# Substitutions in a nanobody against a Streptomyces NTF2 family protein

The target was a nuclear transport factor 2 (NTF2) family protein from Streptomyces.

Target sequence, possibly one domain of the protein: MTITADSVRTLERTRIQAMLANDVTCLRTLISPQCSYVHTTGRLDTGESYLASLGDGLFRYEDLSVSDQSVTLQAATAVVVYRLSARIVIDAEPVVSESRCTAVWAERHDSIQVIAFQATPVKP

Starting nanobody, numbered sequentially along the chain: QLQLVESGGGLVQAGGSMRLSCAASGTLIIDYMGWHRQAPGKQRELVAKIYDGSAYYDDSVKGRFTISRDNTKNTVYLQMNSLKVEDTAVYYCAAIVLDGSLRRYWGQGTQVTVSS

Predicted structure:
């Protein structure tokens, strides 16, 4: 599969939908186990540990809204930047988060996966 | 691995104000912080919490209490205004860490006494 702007936009939509559905099986196909995943709090996960936390119910996404998405292609990678509004349940209580996110997608042998993700909190 | 140290409690007259502080030490990334209180003969209850700049308050304290966090000092504050005798309790700082599991850490507690 070859990275294009349209294919990466489709993959980002699929990733967001899988997050909302708590579909860890789908997310595992989209996120490299070795991905560097940085949360708004500065917590660093690997793709593997992020998915384990999600699958174990440490948090759950109730609502996700993406805006201001841009895609920059470079060789076998795509850099996707967007604003994310999130409603997340942690410790049985909902919280809201606003962030500017960067996701780096890379071509693998038979797939395209996120290899780096970082969220920076912004004012709501 | 995580230690929470509260300060700022004491005796205050009804209608007065008080500011509590809680400094976190250790190497863990703290996902969110909050304040709970336990009045004599009652269960410990949530007062306020802060996550990613967003604050949540129990209805009994809305408009009177303000929670804030200084990430550069890893410190959370509770500004308590218009204090009532009913606010008398031991106030506990709490921290939540989501590092492979959900872990909750507590401070030692600080007494707040509101006199009529």
């Amino acid at each position: 599969m070859t990275i294009t702007a349209d294919s990466v936009r489709t993959l980002e939509r699929t990733r967001i939908q899988a997050m909302l559905a708590n579909d860890v099986t789908c997310l595992r196909t989209l996120i490299s186990p070795q991905c560097s995943y940085v949360h708004t709090t500065g917590r660093l996960d690997t793709g593997e540990s992020y998915l384990a936390s999600l699958g174990d119910g440490l948090f759950r996404y109730e609502d996700l809204s993406v805006s201001d998405q841009s895609v920059t292609l470079q060789a076998a990678t795509a850099v996707v930047v967007y604003r994310l509004s999130a409603r997340i349940v942690i410790d049985a209580e909902p919280v809201v988060s606003e962030s500017r996110c960067t996701a780096v997608w890379a071509e693998r042998h038979d797939s395209i996966q996120v290899i780096a993700f970082q969220a920076t909190p912004v004012k709501p | 691995q995580l230690q929470l140290v509260e300060s700022g409690g004491g005796l205050v007259q009804a209608g007065g104000s008080m500011r509590l502080s809680c400094a976190a030490s250790g190497t863990l990334i703290i996902d969110y912080m909050g304040w709970h209180r336990q009045a004599p003969g009652k269960q410990r209850e949530l007062v306020a919490k802060i996550y990613d700049g967003s604050a949540y308050y129990d209805d009994s304290v809305k408009g009177r209490f303000t929670i804030s966090r200084d990430n550069t000092k890893n410190t959370v504050y509770l500004q308590m205004n218009s204090l009532k005798v009913e606010d008398t309790a031991v106030y506990y700082c709490a921290a939540i860490v989501l590092d492979g599991s959900l872990r909750r850490y507590w401070g030692q507690g600080t007494q707040v006494t509101v006199s009529s």

Every structure here was computed, and every effect on binding reflects how a structure prediction model judged the interface, with nothing measured experimentally.

## Round 1: K49R

K49R, in CDR2, left predicted binding essentially unchanged. The lysine had formed a salt bridge with target E93. Arginine preserved it, lay against target E93 and V95, and hydrogen-bonded to the backbone of P94. The added contacts brought no clear advantage, so the starting design remained the parent, the basis for the next variant.

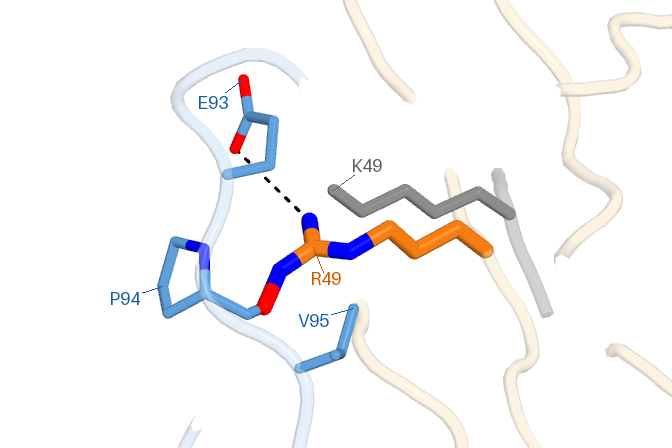
K49R beside target E93, P94 and V95, with the old side chain in gray, the new one in orange and target residues in blue. Each close-up shows one of several predicted models, with close polar atoms joined by dashes; the text follows the consensus of the predictions, so the two can differ.

## Round 2: Y51M

With Y51M in CDR2, the nanobody was predicted to bind about as well as the parent. Tyrosine had rested against target I90, V95 and S97. Methionine held on to the hydrophobic I90 and V95 but lost S97, and binder K49 lost its salt bridge to target E93. A long, nonpolar side chain seemed an adequate stand-in for the ring, but it was not kept.

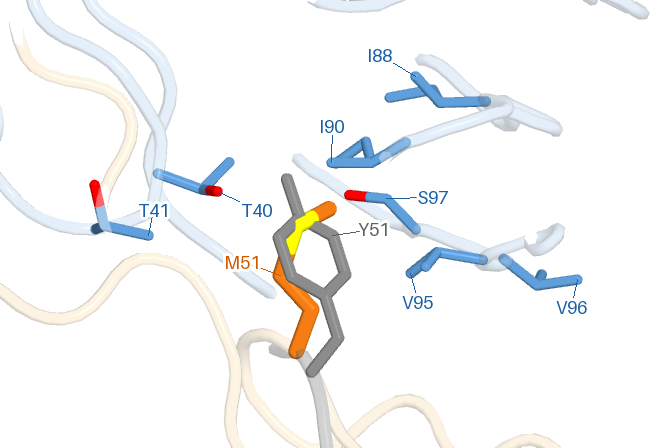
Y51M with target residues including I90, V95 and S97.

## Round 3: I29E

Predicted binding was reduced by I29E in CDR1. Isoleucine had leaned on target T41 and R43, whereas the variant could not be placed reliably on the target. Glutamate might look like a natural partner for that arginine, but the result suggested that nonpolar contact was more useful here. I29 stayed.

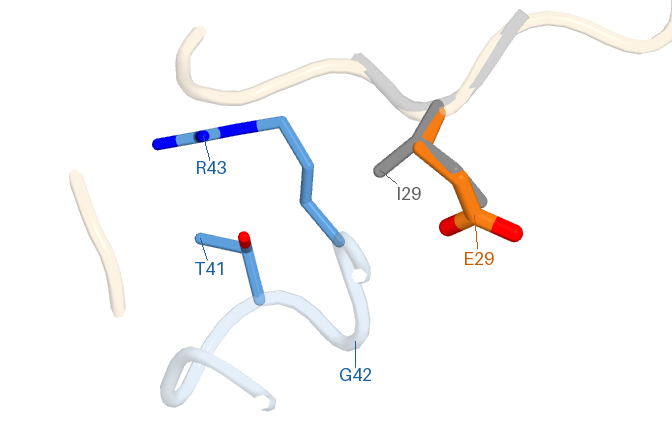
I29E next to target T41, G42 and R43.

## Round 4: Y56L + V97K + L98Y

The Y56L + V97K + L98Y variant was predicted to bind more weakly and was set aside. In the parent, Y56 of CDR2 touched target V95 and hydrogen-bonded to the backbone of V96. In CDR3, V97 had no consistent partner, while L98 contacted target I90 and made a backbone hydrogen bond to target R43. The variant's position was uncertain, and the loss could not be assigned to any one substitution.

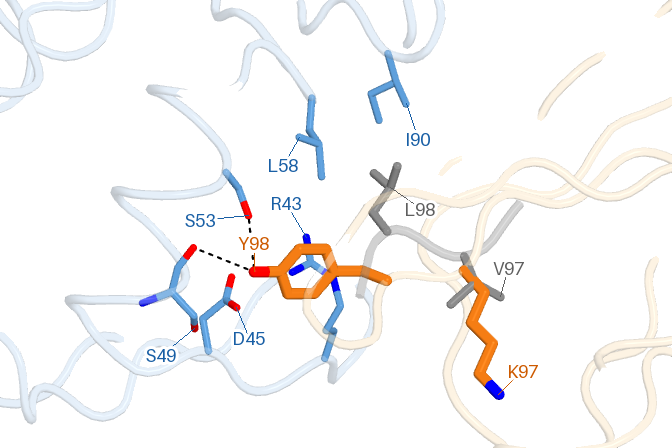
L98Y and V97K with target residues including R43, L58 and I90.

## Round 5: D31Y + Y51M + D52E

D31Y + Y51M + D52E sharply reduced predicted binding, so the parent stood. Replacing D31 in CDR1 removed the charge that had paired with target R43. In CDR2, D52E lengthened a side chain that had touched target T40 and hydrogen-bonded to S97. No dependable arrangement emerged for the variant. Since Y51M alone had been tolerated, the other substitutions, or the combination, were the likelier cause.

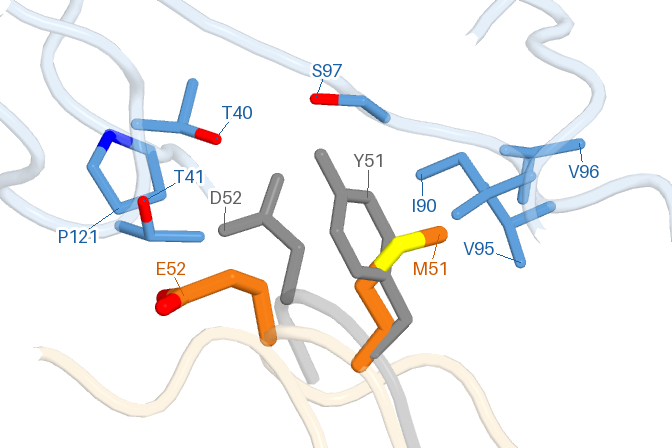
Y51M and D52E laid onto the parent's pose, near target T40, I90, V95 and S97.

## Round 6: Y32E + L98I + S101D

Much weaker binding was predicted for Y32E + L98I + S101D, which was dropped. Y32 in CDR1 and L98 in CDR3 had both rested on target I90, while S101 in CDR3 only grazed target L58. Putting a charge beside a hydrophobic residue and reshaping the leucine may have spoiled that packing, although the modelled complex was too uncertain to show it.

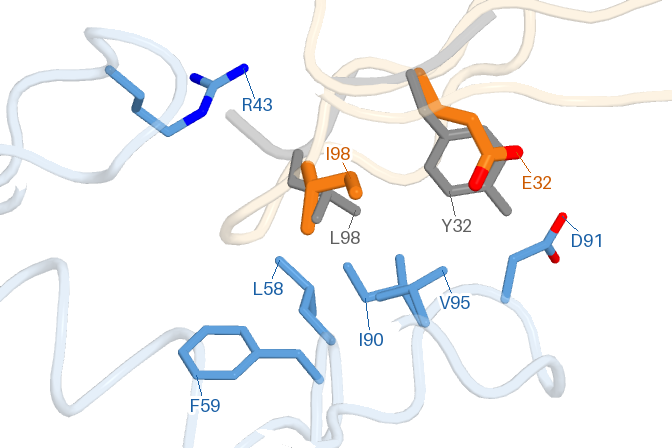
L98I and Y32E superimposed on the parent's pose, with target R43, L58, I90 and V95.

## Round 7: Y51V

Y51V was predicted to weaken binding, and tyrosine was retained. The ring had reached target I90, V95 and S97, but the valine variant found no convincing placement. Set beside the tolerated methionine, this suggested that hydrophobicity alone was insufficient. A short, branched side chain probably lacked the reach.

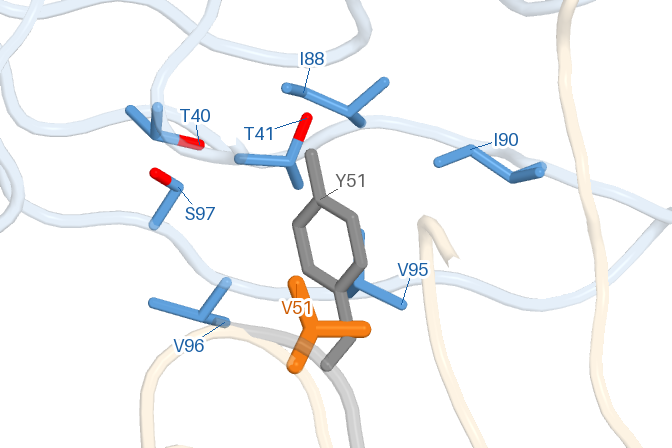
Y51V with the target surface around I90, V95 and S97.

## Round 8: D52A

D52A improved predicted binding and became the new parent. Alanine gave up this CDR2 position's hydrogen bond to target S97 but stayed against T40. Elsewhere, binder Y51 gained contact with target T40 and T41, and binder L98 with target R43. Aspartate is costly to strip of water, and its hydrogen bond may not have repaid that cost. The smaller, neutral residue may also have let its neighbors settle closer.

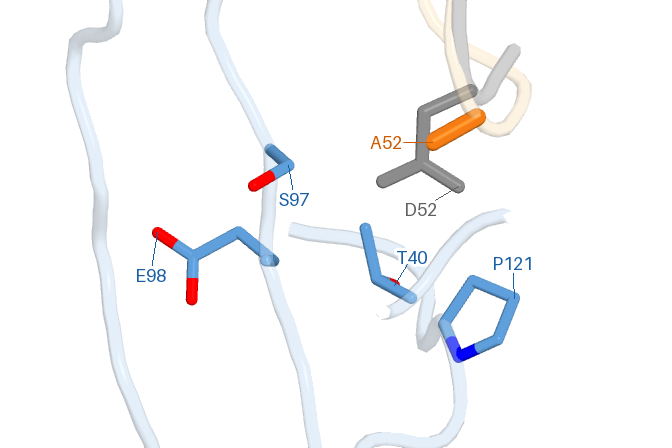
D52A among target T40, S97, E98 and P121.

## Round 9: I29L + L98Y + L102Y

Predicted binding fell steeply with I29L + L98Y + L102Y, and none was carried forward. In the parent, I29 of CDR1 met target R43. In CDR3, L98 touched target R43 and I90, and L102 lay against target D91. Aromatic rings may have been too bulky for the leucine sites, but without a trustworthy model of the variant, the individual effects remained unclear.

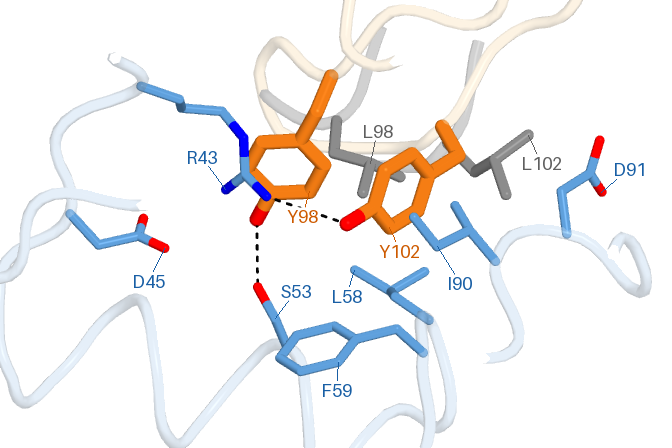
L98Y and L102Y with target residues including R43, I90 and D91.

## Round 10: Y32V + Y51E + R104G

Y32V + Y51E + R104G was predicted to bind far more weakly than the parent and was discarded. Both tyrosines had covered target I90 and V95, and R104 in CDR3 had formed a salt bridge with target D91. The variant, whose binding mode was unresolved, thus altered the hydrophobic center and removed a neighboring charge pair at once. That did not show that each substitution was harmful individually.

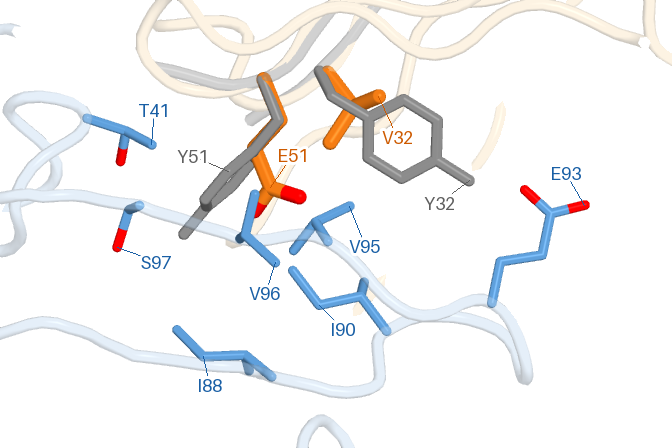
Y51E and Y32V laid onto the parent's pose, near target T41, I90 and V95.

## Round 11: Y32R

On its own, Y32R greatly reduced predicted binding and was not adopted. The CDR1 tyrosine had sat against target I90 and V95, and with arginine there the nanobody had no well-defined position. Although the target's acidic D91 and E93 were nearby, the immediate partners were hydrophobic and probably ill suited to a charge.

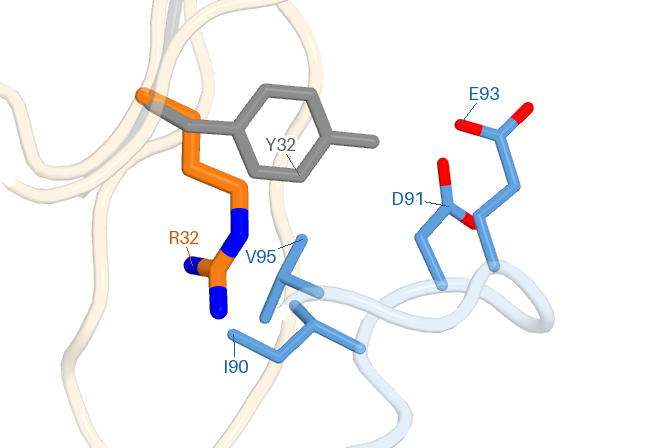
Y32R overlaid on the parent's pose beside target I90, D91, E93 and V95.

## Round 12: D31N + Y32F + Y51D

A large drop in predicted binding followed D31N + Y32F + Y51D, leaving the parent in place. Binder D31 had hydrogen-bonded to target T41 and paired with R43, and asparagine lacked the charge for that salt bridge. Y32F removed only a hydroxyl, but Y51D put a short acid where a ring had covered target I90 and V95. The charge changes seemed the likelier culprits, though the new contacts could not be established.

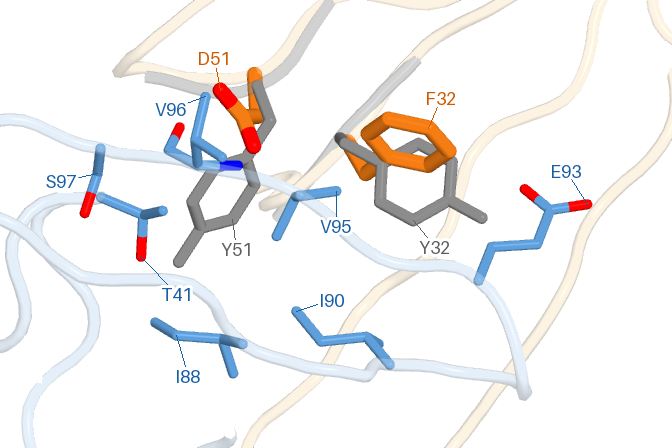
Y51D and Y32F placed on the parent's pose, with target T41, I88, I90 and V95.

## Round 13: L98Y

With L98Y alone, the nanobody was predicted to bind much more weakly, so leucine stayed. This CDR3 residue had nestled against target R43 and I90 while its backbone hydrogen-bonded to R43. The variant could not be positioned with confidence, perhaps because the larger ring did not fit without displacing that backbone. L98Y could therefore have contributed to the losses in rounds 4 and 9.

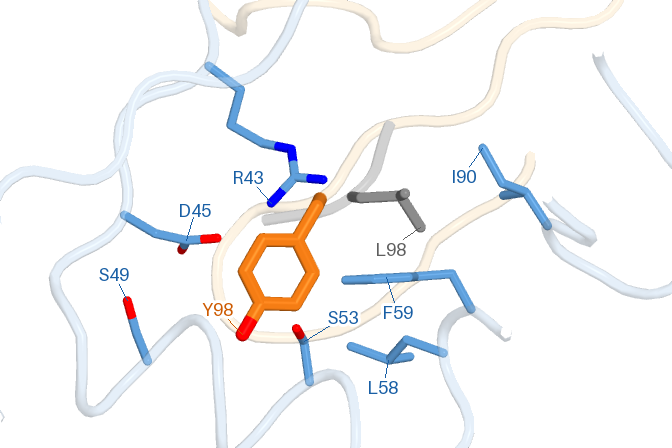
L98Y with target residues including R43, L58, F59 and I90.

## Round 14: A55P

A55P, in CDR2, was predicted to tighten binding and was carried forward. Neither alanine nor proline touched the target consistently, and binder L98 lost its packing against target R43, so the contacts did not explain the gain. Proline restricts the backbone and might have steadied the loop in a useful shape.

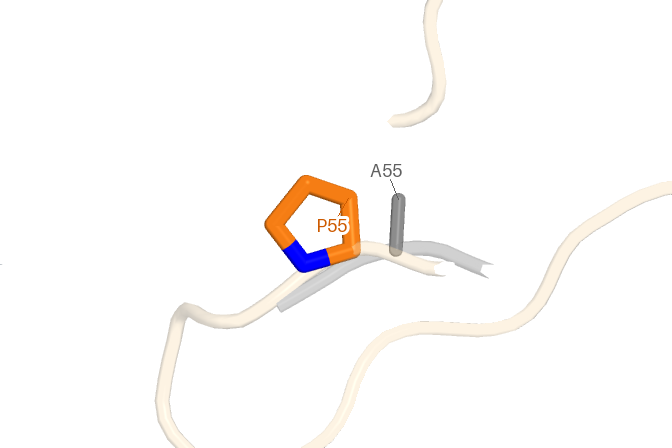
A55P, with no target residue close enough to be drawn.

## Round 15: Y32E + S101V + R104G

Y32E + S101V + R104G left predicted binding greatly reduced, and the parent was retained. Binder S101 had only brushed target L58, but Y32 had covered target I90 and V95, and R104 had paired with target D91. No reliable complex was obtained. An acid facing the hydrophobic patch and a missing salt bridge were both plausible causes.

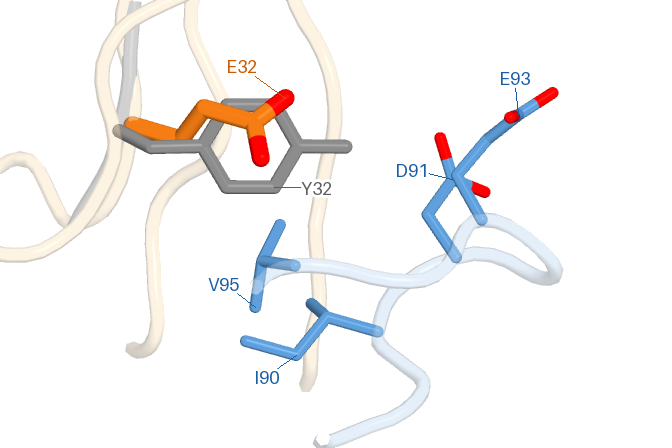
Y32E laid onto the parent's pose near target I90, D91, E93 and V95.

## Round 16: S54N + D99N + R103Y

Tighter binding was predicted for S54N + D99N + R103Y, which became the parent. In CDR2, N54 kept serine's contact with target V96 and added a hydrogen bond to its backbone. In CDR3, D99N gave up a salt bridge to target R43, while binder L98 regained its packing against that arginine. Binder position 103 had no lasting target contact before or after. The combination outweighed a lost charge pair, but no single substitution could be credited.

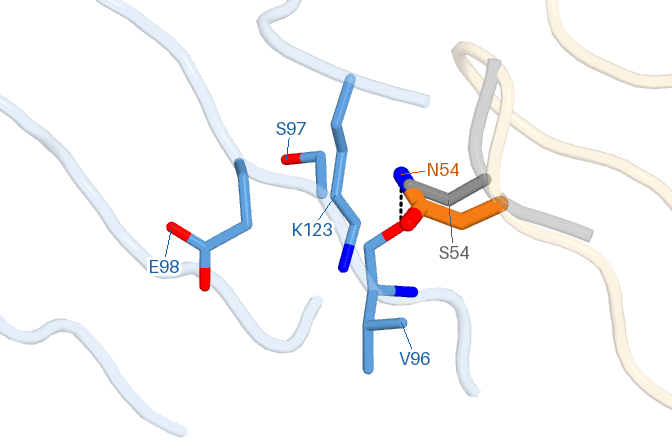
S54N alongside target V96, S97, E98 and K123.

## Round 17: Y32V + K49R + N54S

Y32V + K49R + N54S was predicted to bind far more tightly and took over as the parent. V32 maintained contact with target I90 and V95 despite its smaller size. Binder K49 had made a salt bridge to target E93 and a hydrogen bond to the backbone of P94. R49 instead hydrogen-bonded to the target backbone at I90 and E93, and lay along E93 and V95. The restored S54 still touched target V96 but lost the hydrogen bond.

Elsewhere, binder I29 gained a backbone hydrogen bond to target R43, framework L46 met target E93, and A52 picked up contact with target T40. Binder L98 no longer packed against target R43.

K49R had been neutral alone, and Y32V had belonged to a much poorer variant, so context evidently mattered. The smaller valine may have made room for arginine to reach the target backbone, although no variant isolated that pairing.

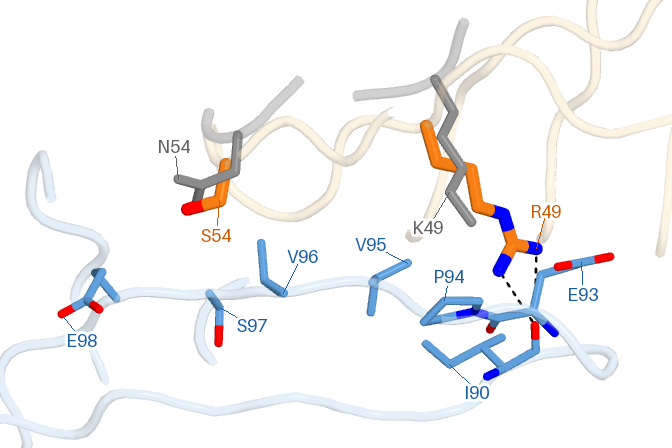
K49R and N54S with target residues including I90, E93, V95 and V96.

## Round 18: Y51F + N99W + R104Q

Predicted binding declined with Y51F + N99W + R104Q, and the set was not kept. Lacking the hydroxyl, F51 lost target T40 but retained the ring's other contacts. W99, like the asparagine before it, only skimmed target R43. Q104 replaced the salt bridge to target D91 with a hydrogen bond. The lost contact and the lost charge pair could each have contributed.

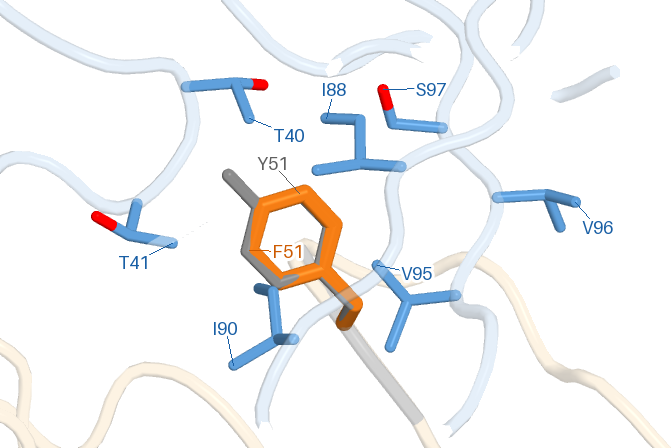
Y51F with target residues including T40, T41, I90 and V95.

## Round 19: Y51E

The Y51E variant was predicted to bind more weakly, so tyrosine remained. Glutamate hydrogen-bonded to target T40 and S97 and still touched T41, but it abandoned the hydrophobic I88, I90 and V95. Binder A52 gained contact with target P121, while D31 lost its hydrogen bond to target T41. The new polar bonds apparently did not make up for the missing nonpolar packing.

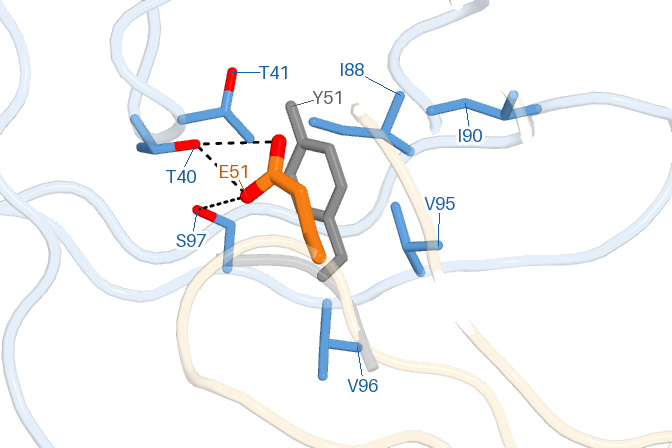
Y51E amid target T40, T41, I88, I90, V95 and S97.

## Y32V + K49R + D52A + A55P + D99N + R103Y together

The best design overall came from round 17. Its interface was modelled with confidence, and it was predicted to bind far more tightly than the starting nanobody.

Final sequence: QLQLVESGGGLVQAGGSMRLSCAASGTLIIDVMGWHRQAPGKQRELVARIYAGSPYYDDSVKGRFTISRDNTKNTVYLQMNSLKVEDTAVYYCAAIVLNGSLYRYWGQGTQVTVSS

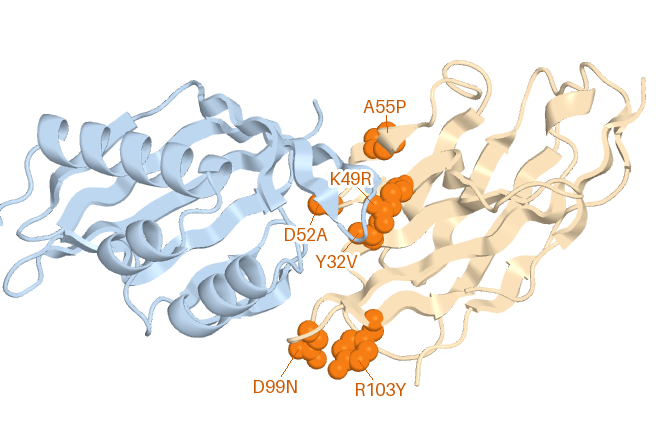
The whole final complex, with the target in pale blue, the binder in pale orange and side chains that differ from the start as orange spheres.

## What this target wants from a binder

The predictions favored nonpolar cover for I88, I90 and V95 on the target's strands. At binder position 51, tyrosine spanned this patch and the neighboring T40, T41 and S97. Methionine was tolerated there, while valine and glutamate fared worse. Position 32 suited an uncharged, hydrophobic side chain, with valine working in the design that also carried R49. Leucine was preferred at 98, where it touched target I90 and its backbone bonded to target R43.

Around that center, the favored designs paired binder D31 with target R43 and binder R104 with target D91, supported by nonpolar I29 and L102. In the best design, R49 bonded to the target backbone, S54 touched target V96, and Y56 engaged target R87 and P94. Small, neutral alanine was preferred to aspartate at 52, and proline helped at 55 without any steady target contact.

The predictions argued against a charge at 32, an acid at 29, a short or acidic side chain at 51, and tyrosine at 98. Every variant that removed the charge of D31 or R104 also fared worse, though always alongside other substitutions. Above all, they favored keeping the hydrophobic patch covered, even over gaining new hydrogen bonds beside it.